Review of a minibinder against a bacterial glyoxalase/fosfomycin resistance/dioxygenase domain-containing protein

Target sequence: MYGIVPVSDLARSLPWFEVFFGRPADEVAGEEHLWQVGVNAWIALDGRDLRARGVGGTMITFGVTDLDDILARLAANDIAHEPVETYGNGVRHVDVNDPDGNTLSLAQAPTP

Starting binder, 65 residues: MWVFAFTRRNVAAEGFEEWIKGNEELIKELKELIKKAQEVLENGDDEAFKELKKEFKEFEKKVFS

Predicted complex (target, then binder):
């Protein structure tokens, strides 16, 4: 699985995503910077594909187990997030917008 | 951990089908949304892309309810 996030300025977006994921990219392949977010799941930043398709509008949702730690890291690095919503099954959900208008959302199931 | 991605380049998911395993109607809806997303991305239609984002948000709410 590959999710490709087009960005307009790689130098601007790399630090943002390093904070969002809590670490530098796990791999760099050409101009793509990649994080492994699961055993068979990768998210890639691509600053060069924009000439063909434009930027922004990406929607990625991650199922996580450490939501409050992630939000604390975002706040410590001055990254705003939308309000946390709680859905009917107890899932907590939050939207985070990157510099280009891509939405990276976090969803956490209730703890048993 | 699961991930679901709808981007201007591609659509992909990992671990999500396992998460809704046993709900054939939701799995069918997911596959139809992925197919529609691939067609929209091939055509480059910005308005269709915005509408499809709304469909994905509604699908997520259904899964979480």
């Amino acid at each position: 699985m590959y999710g490709i996030v087009p960005v307009s300025d790689l130098a601007r977006s790399l630090p943002w995503f390093e904070v969002f994921f809590g670490r530098p990219a796990d791999e760099v392949a050409g101009e793509e910077h990649l994080w492994q977010v699961g055993v068979n799941a990768w998210i890639a930043l691509d600053g060069r594909d924009l000439r063909a398709r434009g930027v922004g509008g990406t929607m990625i949702t991650f199922g996580v187990t450490d939501l409050d730690d992630i939000l604390a890291r975002l706040a410590a690095n001055d990254i705003a997030h939308e309000p946390v919503e709680t859905y009917g099954n107890g899932v907590r959900h939050v939207d985070v917008n990157d510099p280009d208008g891509n939405t990276l959302s976090l969803a956490q199931a209730p703890t048993p | 951990m699961w991930v679901f991605a709808f981007t201007r380049r591609n659509v992909a998911a990992e671990g999500f089908e396992e998460w809704i395993k046993g709900n054939e109607e939701l799995i069918k809806e997911l596959k139809e949304l992925i197919k529609k997303a691939q067609e929209v991305l091939e055509n480059g239609d910005d308005e269709a892309f915005k509408e499809l984002k709304k469909e994905f948000k509604e699908f997520e709410k259904k899964v979480f309810s």

The site centered on target strand M59–G63, the loop before it and the target's N-terminus. The binder's first strand paired with that strand, its following loop reached target Y2 and I4, and its third helix ran from target G57 toward Y87. All structures and binding outcomes here were computed, and none was measured.

Each candidate was compared with the parent sequence, the best design up to that point. Edits always refer to binder residues.

1. T7→N + N10→Q left predicted binding unchanged. In the binder's loop, N7 kept the hydrogen bond to the target I4 backbone and added one to target T58. Q10 still bonded to target Y2 but released I4, so gains and losses may have balanced.

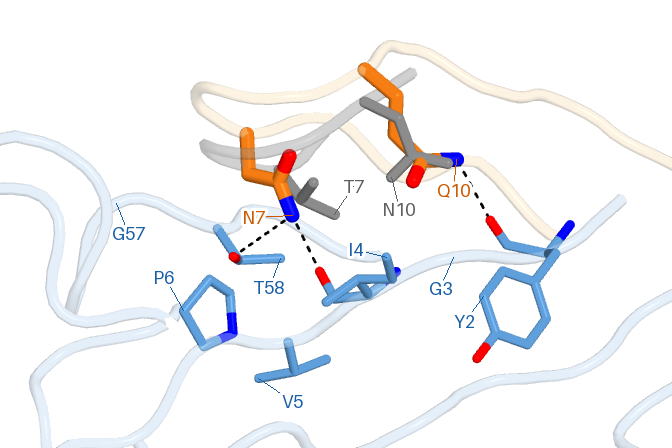
T7→N + N10→Q near target Y2, I4 and T58, with old side chains gray, new ones orange and target residues blue. Here and below, any dashes link polar atoms that lie close in one sampled model; the discussion ignores those that don't recur across predictions.

2. A5→T + K53→L + E60→L was computed to be neutral. T5 added packing against target M1 and G3, while the helix leucines gave up hydrogen bonds to target G57 and T61. Binder K57 also lost its salt bridge to target D95, though binder D46 formed one with target R53.

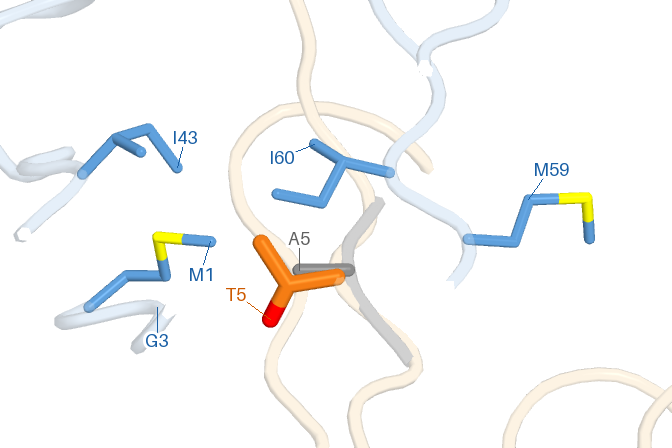
A5→T beside target M1, G3 and I60.

3. With N10→V + E14→Q, predicted binding was reduced, and no reliable complex emerged. N10 had hydrogen-bonded to the target backbone at Y2 and I4, which valine's side chain cannot do. Second-strand E14 had rested against target M1, N40 and A41, so either edit could have mattered.

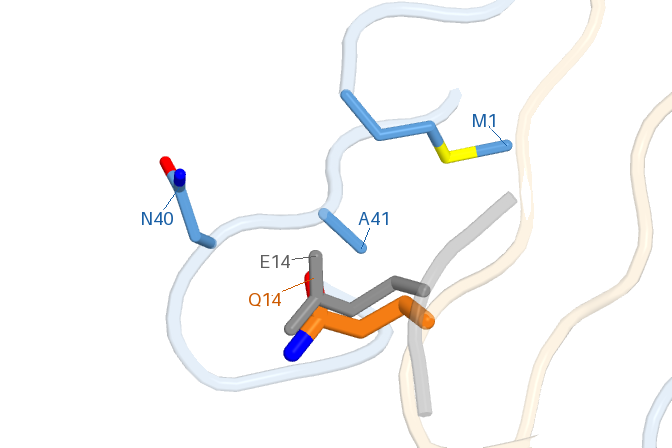
E14→Q beside target M1, N40 and A41.

4. W2→K + N10→R was computed to be unfavorable, with the binder's placement uncertain. W2 had covered target T61, F62, G63 and A107. A flexible, charged lysine probably replaced that broad ring poorly, and arginine may have been too long for N10's hydrogen bonds.

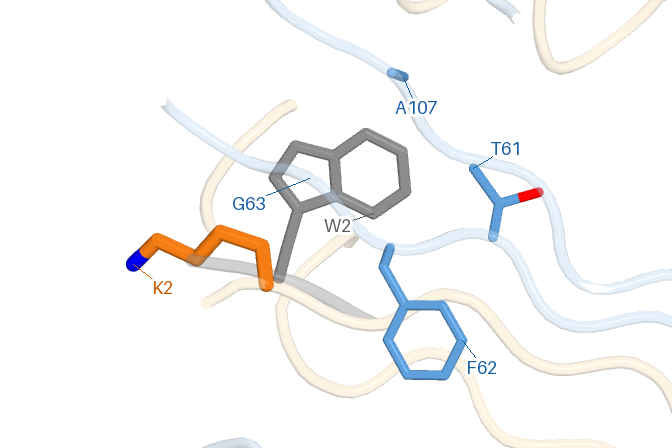
W2→K beside target T61, F62, G63 and A107.

5. T7→W + A12→K + K57→Y made no appreciable difference to predicted binding. The binder docked differently, with W7 against target M1, G3, I43 and I60. K12 had no lasting contact, and Y57 lacked the salt bridge to target D95. The result therefore said little about tolerance in the original arrangement.

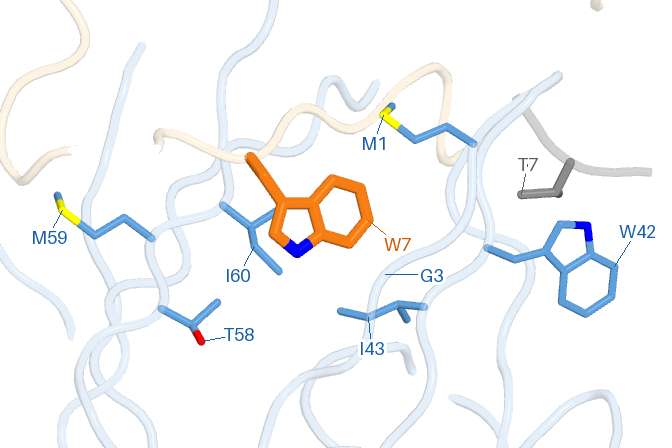
T7→W near target M1, I43 and I60, with the old binder superimposed on the new pose.

6. F49→W + F64→L improved predicted binding, and this candidate became the parent sequence. In the third helix, W49 hydrogen-bonded to the target G57 backbone, presumably through the ring NH that phenylalanine lacks. L64 retained target Y87 and N89 but left V91 and A107. Binder K61 also gained a salt bridge to target E85. Neither edit was tested alone.

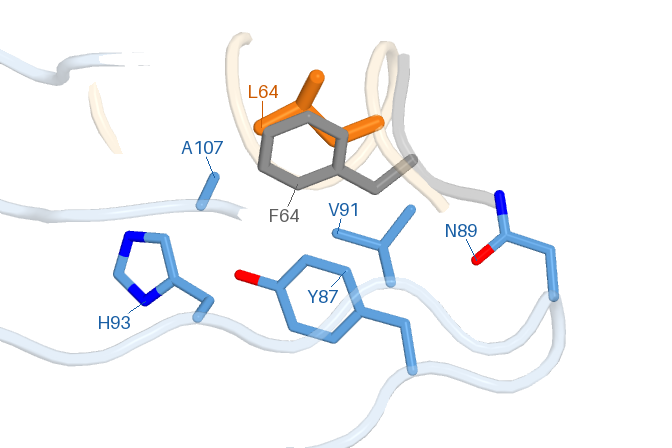
F64→L among target Y87, N89, V91 and A107.

7. E14→M + K57→A greatly reduced predicted binding and gave no dependable pose. K57 had lain along target M59 and paired with target D95, and alanine has neither the reach nor the charge for this. Disturbing E14's packing near target A41 may have added to the cost.

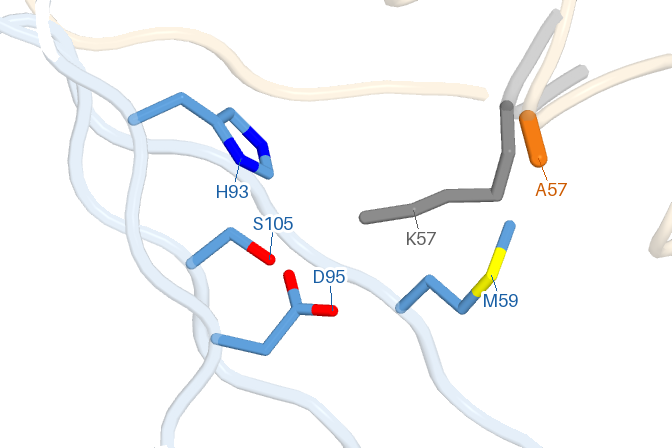
K57→A near target M59 and D95, with the candidate overlaid on the earlier pose.

8. K57→A + E60→D + L64→M was computed to be strongly unfavorable, and the binder could not be placed reliably. Beyond removing the charge facing target D95, the edits shortened the acid that had bonded to target T61 and replaced the leucine against target Y87. Together they plausibly loosened the third helix's hold.

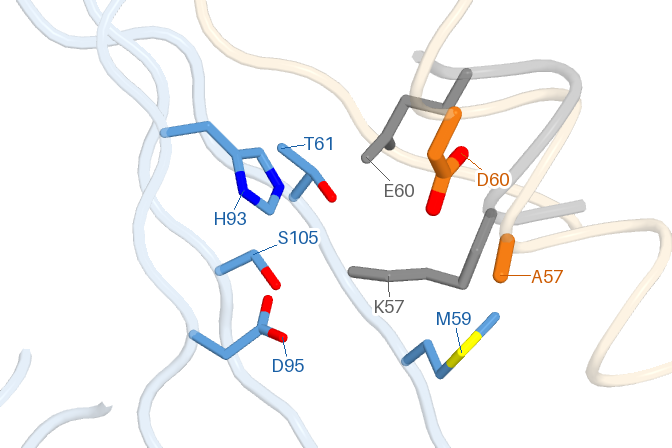
K57→A + E60→D near target M59, T61 and D95, overlaid on the earlier pose.

9. After V3→L + A12→I + E14→K, predicted binding was sharply reduced. All three original strand residues had touched target M1. Added bulk or the reversed charge may have disrupted that cluster, but there was no trustworthy structure to check.

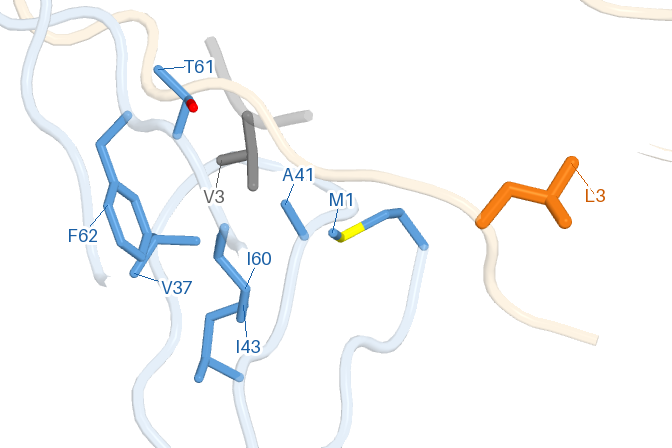
V3→L near target M1, V37 and F62, overlaid on the earlier pose.

10. W2→N + F4→H was computed to be highly unfavorable, leaving the docking unresolved. The original aromatics had paired backbone to backbone with target G63 and T61. Polar replacements can make the same bonds, so lost packing or a less stable strand seemed the likelier cause.

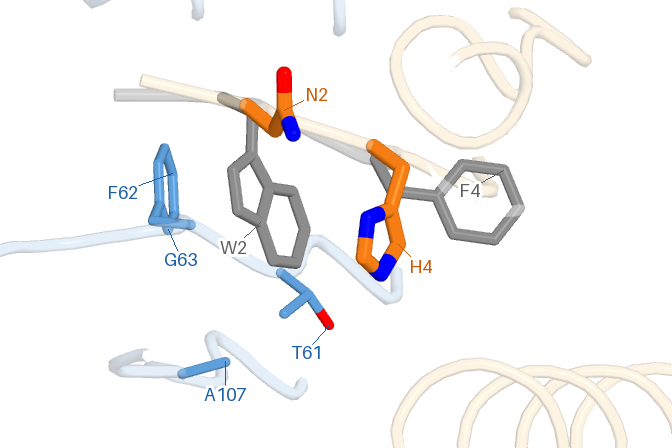
W2→N + F4→H along target T61, F62 and G63.

11. With L41→I + K53→R + K57→R, predicted binding was greatly improved, and all three edits entered the parent sequence. R53 touched target G57 as well as M59, while R57 kept the packing on target M59 and the salt bridge to D95. Second-helix I41 made no persistent contact. Arginine's broad, flat charged group may have suited this surface, although the binder's loop also shifted, with R8 bonding to the target G56 backbone.

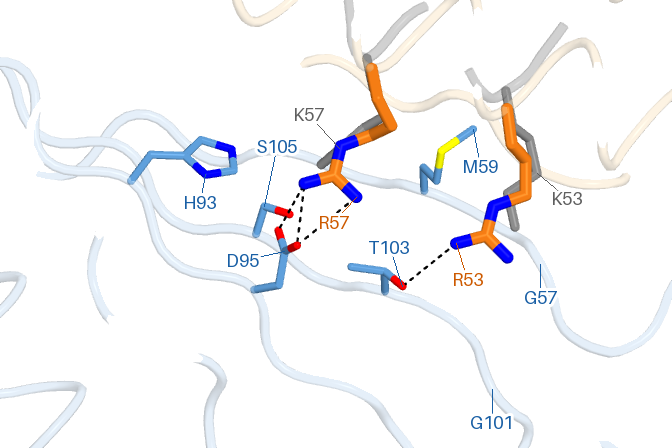
K53→R + K57→R near target G57, M59 and D95.

12. T7→I + F56→I reduced predicted binding severely. I7 still lay against target I4, T58 and I60 but had no hydroxyl for the I4 backbone, and binder R8 lost its bond to target G56. I56 stayed on target M59. The lost loop hydrogen bonds were a plausible cause, as was the smaller helix side chain.

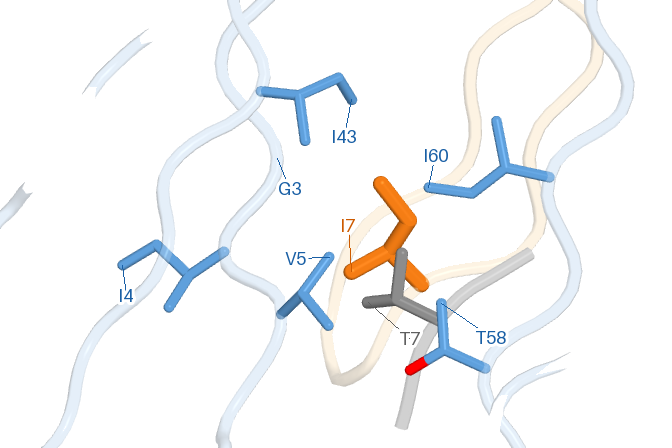
T7→I among target I4, T58 and I60.

13. F4→L + F6→L was computed to be unfavorable. Strand pairing with target T61 and M59 survived, but L6 lacked F6's packing against target M59, and binder R8 lost contact with target G56 and G57. The rings may have helped position the adjoining loop.

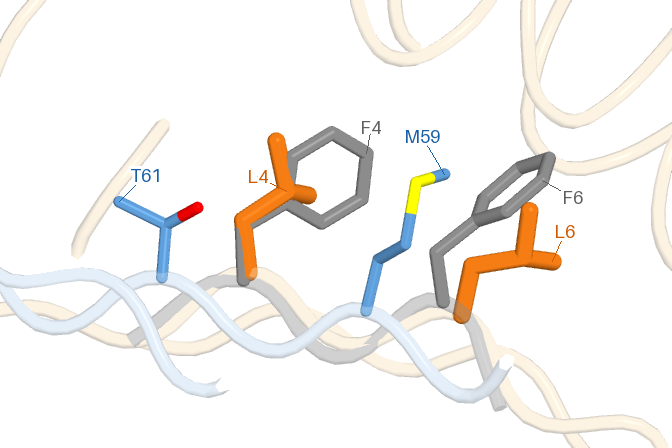
F4→L + F6→L beside target M59 and T61.

14. For A12→E + G44→S, predicted binding was reduced. Both residues gained hydrogen bonds, E12 to the target Y2 backbone and loop residue S44 to target R53. However, binder T7 lost its hold on target I4 and I60, suggesting that the new contacts displaced more useful ones.

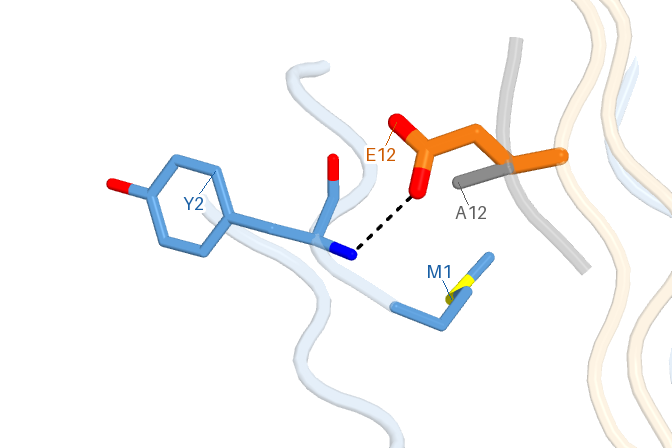
A12→E beside target M1 and Y2.

15. W49→F + R57→K, restoring two starting residues, was computed to be unfavorable. F49 touched target G57 without hydrogen-bonding to it, whereas K57 kept arginine's contacts with target M59 and D95. This supported a role for the tryptophan's bond without isolating it.

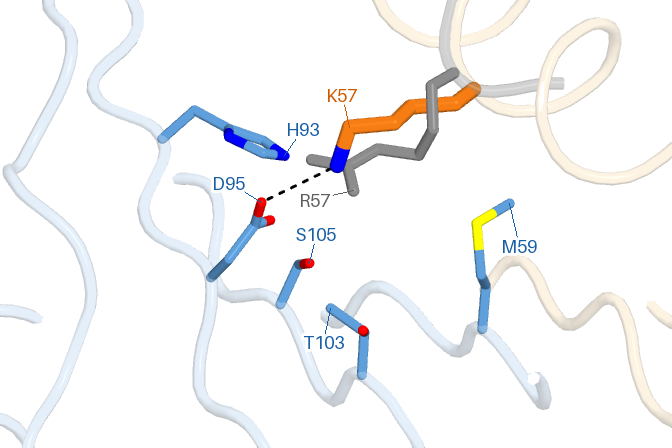
R57→K near target M59 and D95.

16. M1→I + R57→N left predicted binding much reduced. At the start of the binder, I1 settled against target V64. The short, neutral N57 only grazed target M59 and lost the D95 salt bridge, while binder K61 lost its bridge to target E85. These helix losses probably dominated.

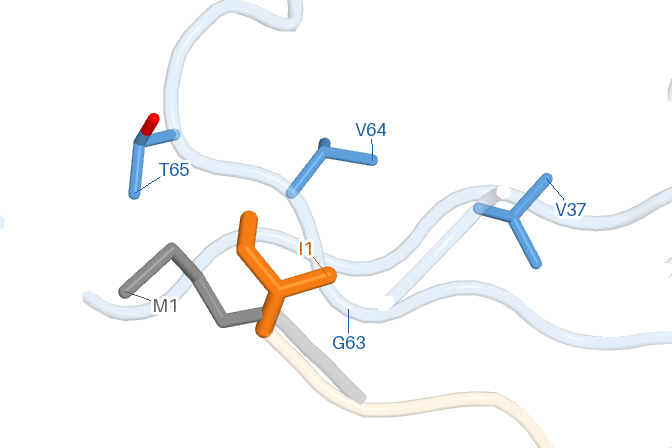
M1→I near target G63 and V64.

17. R9→D + E14→Y was computed to be very unfavorable. R9 had formed a salt bridge with target D49 and a hydrogen bond to the target G54 backbone. D9 made neither, and binder T7 and R8 lost hydrogen bonds too. Y14's new bond to the target V39 backbone apparently could not compensate.

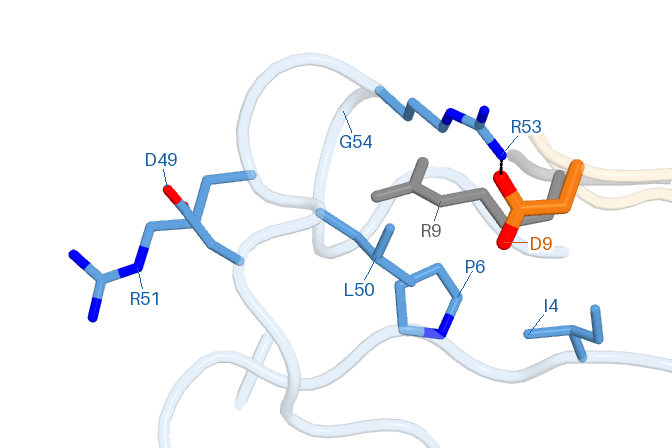
R9→D near target I4, P6, D49 and G54.

The best design was candidate 11, carrying L41→I + F49→W + K53→R + K57→R + F64→L. Its predicted binding was greatly improved over the start, and its interface was modelled with confidence.

Final sequence: MWVFAFTRRNVAAEGFEEWIKGNEELIKELKELIKKAQEVIENGDDEAWKELRKEFREFEKKVLS

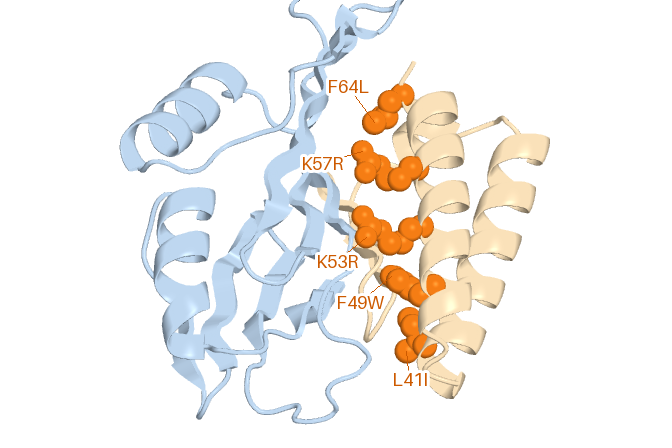
The final complex, with the target pale blue, the binder pale orange and side chains that differ from the start as orange spheres.

The predictions favored a binder strand paired with target M59–G63, with aromatics at binder positions 2, 4 and 6. In the following loop, they favored side chains able to hydrogen-bond to the target backbone, as T7 and N10 did, and a long positive residue at 9 near target D49. Every candidate that replaced binder E14 fared worse, though none changed it alone.

On the third helix, the preferred combination was tryptophan at 49 against target G57, arginines at 53 and 57 over target M59, and leucine at 64 against target Y87, with binder F56, E60 and K61 retained. A long, positive side chain facing target D95 looked valuable, although candidates 2 and 5 lost that salt bridge at no net cost. The predictions argued against polar replacements for the strand aromatics, short neutral residues at binder position 57, an acid at 9, and new contacts gained at the loop's expense. Because edits always came in groups, each single-position preference remained an inference.